The target was CTP synthetase from Halobacteria.

Target sequence: MSEESQPTRAIVAGPDADGLGEALENEGVDVTRLDGVISRPQLEEAGIVDADLYVLTDVGQATTIPIVCDLTDEIRTVVYTEDSIPEFVKAQLDIAVDPKLLTPAIVAEELLG

Starting nanobody, numbered sequentially rather than by an antibody scheme: EVQLLESGGGEVQPGGSLRLSCAASGFTSSYSFSSWYRQAPGKQREWVSHINPGGRIFYAESVKGRFTISRDNAKNTLYLQMSSLRAEDTAVYYCARIYKEGFPWTAVWGQGTLVTVKP

This is the structural model for those sequences.
Amino acid sequence: MSEESQPTRAIVAGPDADGLGEALENEGVDVTRLDGVISRPQLEEAGIVDADLYVLTDVGQATTIPIVCDLTDEIRTVVYTEDSIPEFVKAQLDIAVDPKLLTPAIVAEELLG
Amino acid sequence: EVQLLESGGGEVQPGGSLRLSCAASGFTSSYSFSSWYRQAPGKQREWVSHINPGGRIFYAESVKGRFTISRDNAKNTLYLQMSSLRAEDTAVYYCARIYKEGFPWTAVWGQGTLVTVKP
């Protein structure tokens, strides 16, 4: 029996206005979407502890970054926004990309590579 | 700090060809991928093509089949061979190196080279 890797799992927070979550889905990523005001229980219910990626697309929900990092140390934290990133989360972000620098297709490919 | 300099732009008739070059100089730190962008008058800068460290190549749909990206690592130079040029390809062409190390991802940009396809 050959061993096959499981699909990458991502939780995408926010409206995904620039399309990174959609690009991840196009690459075969199992995407769970959260929107609005996001709480710790919602993150846990969405499966954050077993997720590979947390993608923040709305800096208004930046307080979720410390929550995610408290819940798991096995995740890459990504923000995909042209907005200014609040100072309090910068030390806990692994990746920050401006949509004007890289299109979502390119970012999705590089996150999976 | 690496510095990028594009060359090879000019005027060409529809259906013509040009080869752009992007020479890198200065500190030669590791980078994630090289890319071409373009900006037409009055438009936002748009992505054209990139090549990742493993040599995989990607093109925007509007240039697929007409443009070929390549690199010469020994000369630290990125190329864009453009053929079957159309009026809508008129733009300033920029090369970039994208760096994924650290926070956040960044780019170094060249100053650009103008390509004009005569109507």

All structures and outcomes were computed rather than measured, each effect coming from a comparison of predicted interfaces.

## Trial 1: K100R

The binder's Lys100, in CDR3, formed a salt bridge with target Glu110. The predicted effect of K100R on binding was neutral, and the starting design remained the reference. Arginine kept the bridge, suggesting that either cation served.

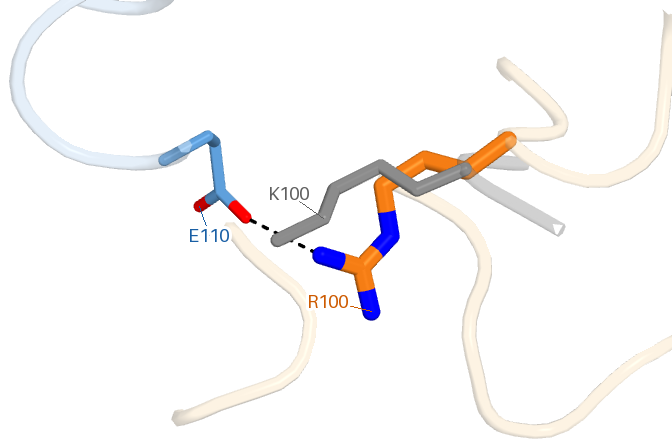
K100R beside target Glu110, with the old side chain gray, the new one orange and target residues blue. Throughout, dashed lines are the polar contacts of just the one model drawn; the text counts only contacts that most of the models share.

## Trial 2: F58L

In CDR2, Phe58 rested against target Glu109. It would seem that F58L left predicted affinity about where it was. Leucine met target Ile106 instead, perhaps trading one modest contact for another.

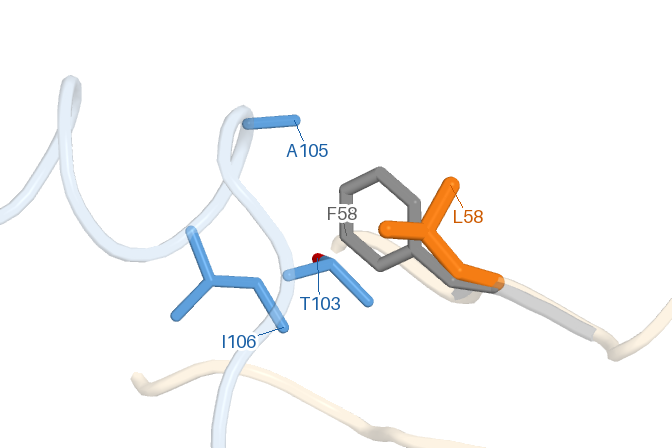
F58L near target Thr103, Ala105 and Ile106, with the old binder superimposed on the new pose.

## Trial 3: W105Y

Trp105 of CDR3 covered target Ile95, Val97 and Leu102 and shared a backbone hydrogen bond with Ala96. The predicted affinity conferred by W105Y roughly equalled that of the reference. Tyrosine preserved these contacts, so a smaller aromatic ring apparently sufficed in this pose.

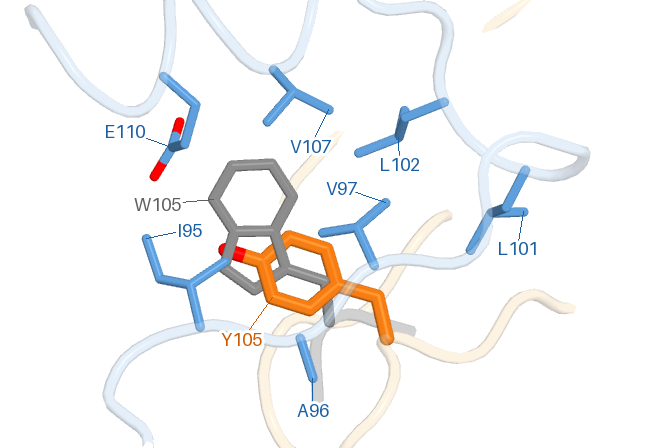
W105Y among target Ile95, Ala96, Val97 and Leu102.

## Trial 4: F33N and F103Y

Phe33 of CDR1 touched target Ile106 and Glu110, while Phe103 of CDR3 met target Lys90, Leu93, Ile95 and Ala96. The binder bearing F33N and F103Y was predicted to engage the target less tightly than the reference did. It could not be placed reliably, so contacts offered no explanation, and neither mutation could be singled out.

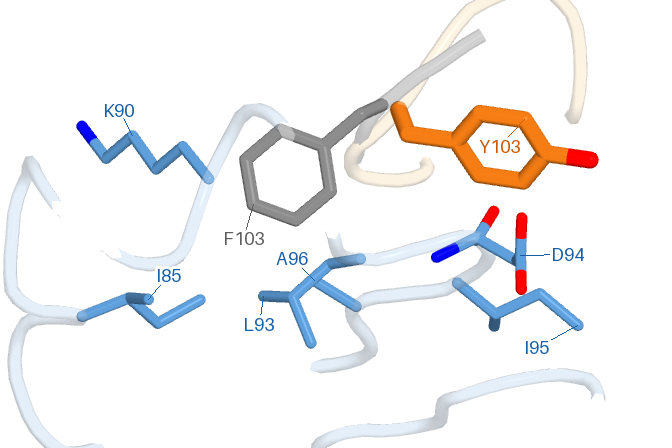
F103Y near target Lys90, Leu93, Ile95 and Ala96.

## Trial 5: F58R and I98M

Phe58 lay against target Glu109, and Ile98 of CDR3 against target Leu101 and Leu102. Within the binder, F58R and I98M together greatly decreased predicted affinity. The pose was too uncertain to reveal why, but offering a cation near the glutamate was evidently not enough.

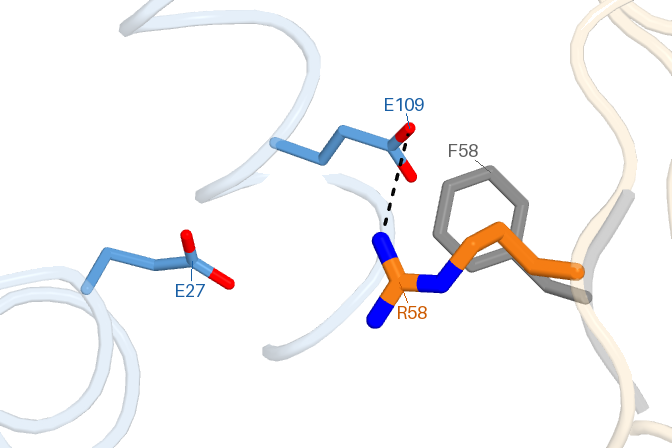
F58R with target Glu27 and Glu109.

## Trial 6: P104F

Pro104 of CDR3 touched target Ala96. The P104F change seemed to do little to modelled binding. Phenylalanine also reached target Ile85 and Lys90, while binder Lys100 exchanged its salt bridge for a hydrogen bond to the backbone of target Asp94. Gains and losses may have cancelled.

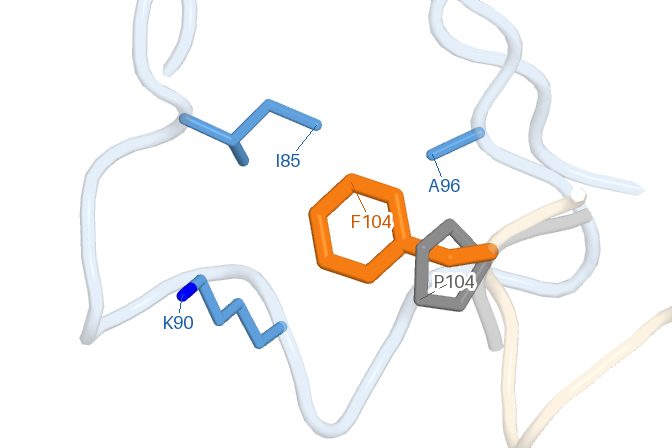
P104F beside target Ile85, Lys90 and Ala96.

## Trial 7: F58W and E101S

Phe58 contacted target Glu109, whereas Glu101 of CDR3 had no steady partner. The predicted effect of F58W with E101S was strongly positive, and this variant became the reference. Trp58 spanned Ile106 and Glu109 on the target helix, while Ser101 stayed unengaged. The broader ring probably covered more surface, and losing a negative charge may have suited this acidic target, but the contributions were not separated.

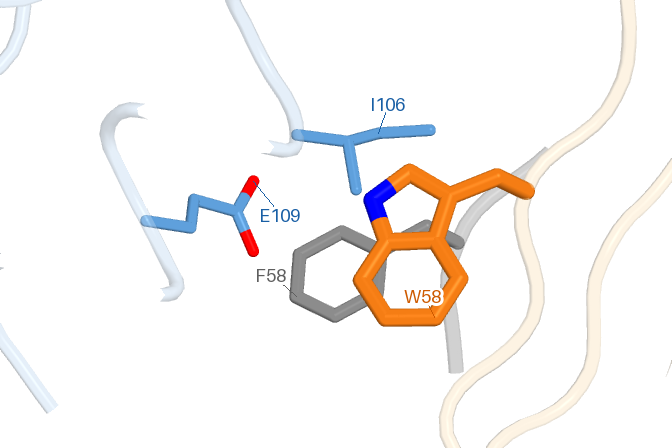
F58W against target Ile106 and Glu109.

## Trial 8: R56P and P104L

Arg56 of CDR2 formed a salt bridge with target Glu109, and Pro104 touched target Ala96. It would seem that R56P with P104L left predicted affinity lower. Leu104 retained the Ala96 contact, but Pro56 found no lasting partner, and binder Lys100 lost its bridge to target Glu110. Losing both ion pairs was a plausible cause.

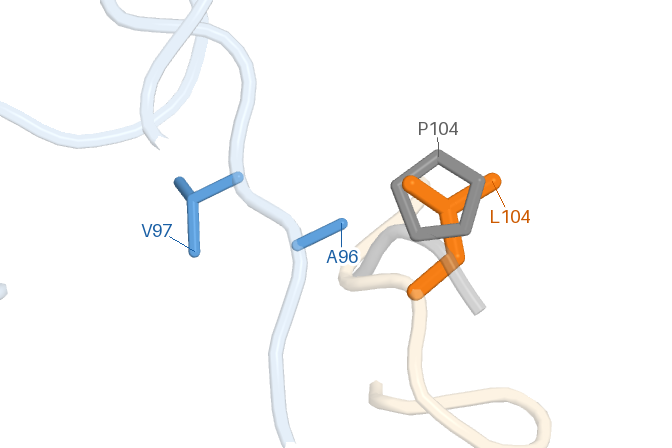
P104L beside target Ala96 and Val97.

## Trial 9: R56I, I98L and W105N

Arg56 paired with target Glu109, Ile98 touched target Leu101 and Leu102, and Trp105 lay along the target's Ile95–Val97 strand, reaching Leu102 and Glu110. The expected affinity conferred by R56I, I98L and W105N trailed far behind that of the reference. No dependable pose emerged, so blaming the missing charge or ring remained conjecture.

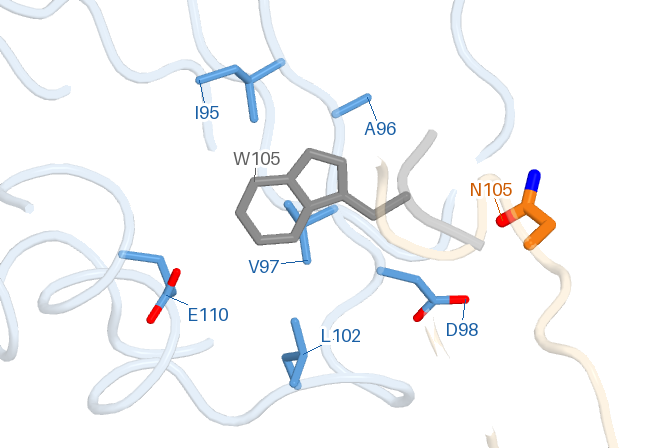
W105N near target Ile95, Val97 and Leu102, with the variant superimposed on the earlier design's pose.

## Trial 10: H50A

His50 of CDR2 contacted target Leu102 and Ile106. The binder bearing H50A was predicted to engage the target about as tightly as the reference, which was retained. Alanine only grazed Ile106, suggesting that the histidine's packing was dispensable.

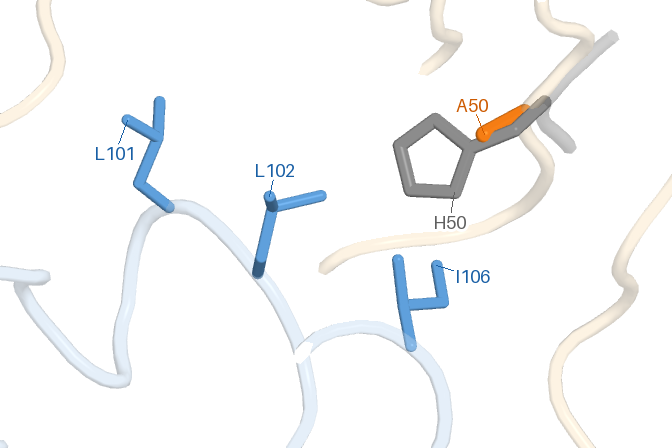
H50A beside target Leu101, Leu102 and Ile106.

## Trial 11: K100I

Lys100 still formed its salt bridge with target Glu110. Within the binder, K100I increased predicted affinity, and it was carried forward. The pose shifted: Ile100 settled against target Ile95 and Val97 and made a backbone hydrogen bond with Ala96, much as Trp105 had done. Binder Trp105 now reached target Ile85, the Gly102 backbone paired with that of target Asp94, and Asn52 hydrogen-bonded to target Glu110. A branched hydrocarbon on the nonpolar strand, with these rearrangements, apparently outweighed the ion pair.

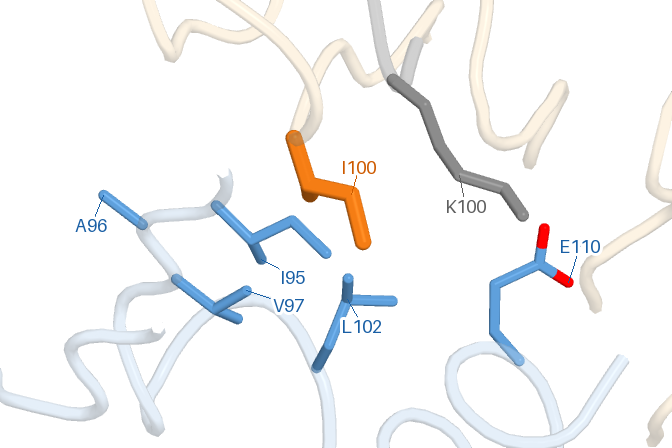
K100I with target Ile95, Ala96, Val97 and Glu110.

## Trial 12: W105A

In the new reference, Trp105 touched target Ile85, Lys90, Leu93, Ile95 and Ala96. The computed effect of W105A on binding was strongly negative. Alanine touched target Val97 and bonded to the Ala96 backbone, while binder Ile100 and Gly102 lost their backbone bonds. The large ring had probably helped hold CDR3 in register.

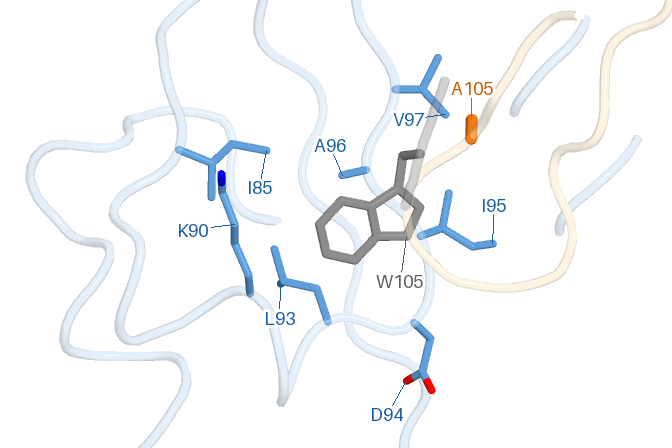
W105A near target Ile85, Lys90, Leu93 and Ala96.

## Trial 13: W105M

W105M put a long, flexible side chain in place of the same ring, which covered the target patch around Ile85 and Leu93. It appeared to leave predicted affinity far lower. Methionine lay instead against target Val97, Asp98 and Leu101, taking over the Ala96 backbone bond from binder Ile100. Hydrophobicity alone seemed insufficient here.

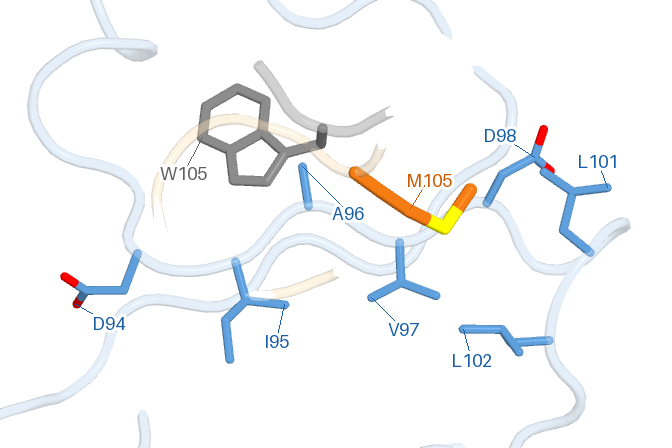
W105M beside target Ala96, Val97, Asp98 and Leu101.

## Trial 14: S32Y, R56Q and S101Y

Ser32 of CDR1 brushed target Glu110, Arg56 bridged to target Glu109, and Ser101 skimmed target Asp94 and Ile95. The predicted affinity conferred by S32Y, R56Q and S101Y exceeded that of the reference, and all three were kept. Tyr32 made no stable contact, and Gln56 hydrogen-bonded to Glu109. Tyr101 lay against Ile95 and Glu110, hydrogen-bonding to the latter. Its ring and hydroxyl plausibly suited this mixed surface, although no mutation was tested alone.

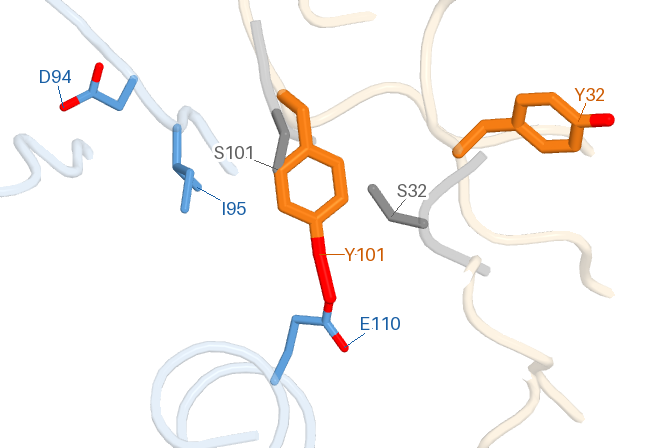
S101Y and S32Y with target Asp94, Ile95 and Glu110.

## Trial 15: F33I and I100M

Phe33 touched target Leu102 and Glu110, while Ile100 covered target Ile95, Val97 and Leu102. The binder bearing F33I and I100M was predicted to engage the target far less tightly than the reference did. Ile33 kept only Glu110, and Met100 met Val97 and Glu110 while retaining the backbone bond to target Ala96. The loss of their packing against Ile95 and Leu102 may have been responsible, along with thinner CDR2 contacts.

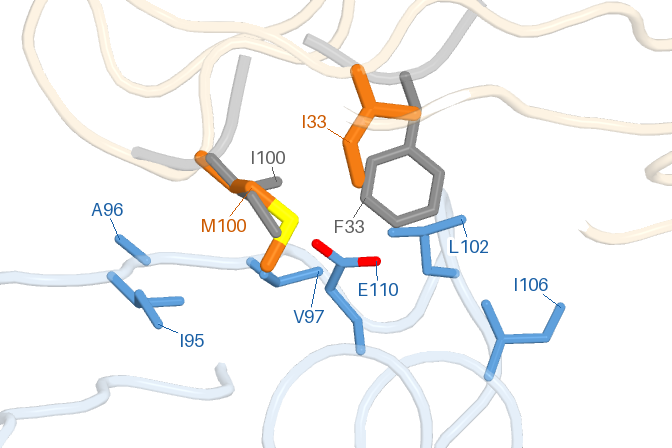
I100M and F33I near target Ile95, Val97, Leu102 and Glu110.

## Trial 16: I100Y and W105D

Ile100 occupied the target strand, and Trp105 the neighbouring patch around target Ile85 and Leu93. Within the binder, I100Y and W105D sharply decreased predicted affinity. Tyr100 preserved the isoleucine's contacts, but Asp105 had no steady partner, and binder Tyr101 parted from target Glu110. A small carboxylate probably suited the largely nonpolar patch poorly, though Tyr100 may also have contributed.

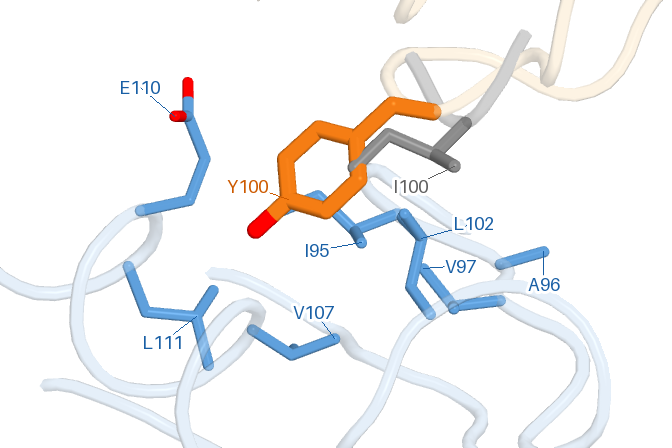
I100Y among target Ile95, Val97, Leu102 and Glu110.

## Trial 17: F33W

Phe33 rested on target Leu102 and Glu110. The F33W change seemed to make little difference to predicted binding and was not adopted. Tryptophan added target Ile106, but binder Gln56 lost its hydrogen bond to target Glu109, possibly offsetting the gain.

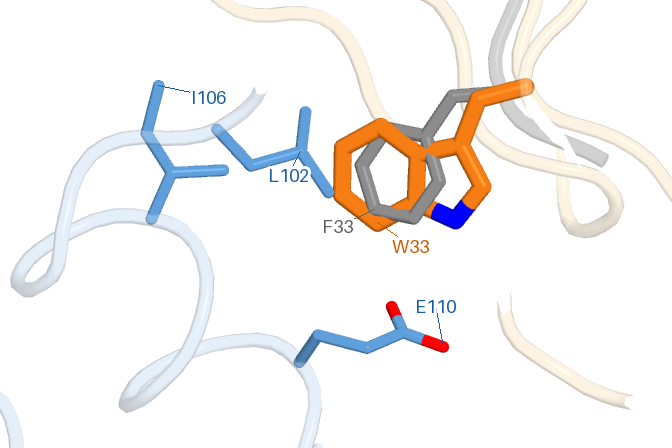
F33W against target Leu102, Ile106 and Glu110.

## What the predictions favored

The best design came from trial 14. It differed from the start by S32Y, R56Q, F58W, K100I and E101Y, and its predicted binding was far better.

Final sequence: EVQLLESGGGEVQPGGSLRLSCAASGFTSSYYFSSWYRQAPGKQREWVSHINPGGQIWYAESVKGRFTISRDNAKNTLYLQMSSLRAEDTAVYYCARIYIYGFPWTAVWGQGTLVTVKP

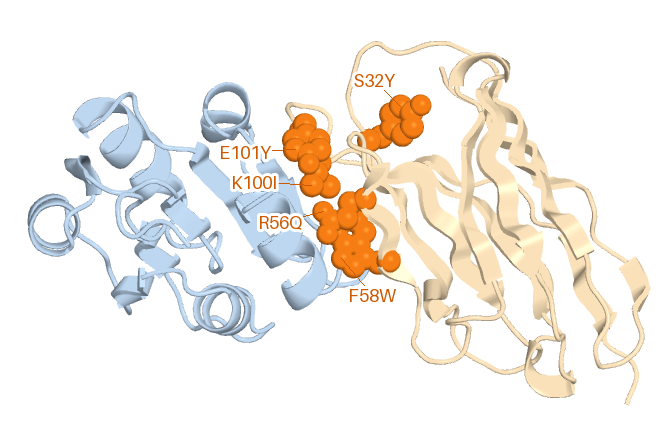
The final complex, with the target pale blue, the binder pale orange and side chains that differ from the start as orange spheres.

The predictions favored a CDR3 that paired its backbone with target Asp94 and Ala96 while covering the adjoining nonpolar surface. Isoleucine suited binder position 100, over target Ile95, Val97 and Leu102, and tryptophan suited position 105, against target Ile85, Lys90 and Leu93. Along the target helix bearing Ile106, Glu109 and Glu110, the favored design placed aromatic rings at binder positions 33, 58 and 101 and hydrogen-bond donors at 52 and 56, although their individual benefits were not isolated. Salt bridges appeared optional, and position 50 tolerated a small side chain.

The clearest thing to avoid was replacing Trp105 with a small or flexible residue once Ile100 was present. Combinations that removed the ring at position 33, or left position 56 without a polar side chain, were also disfavored.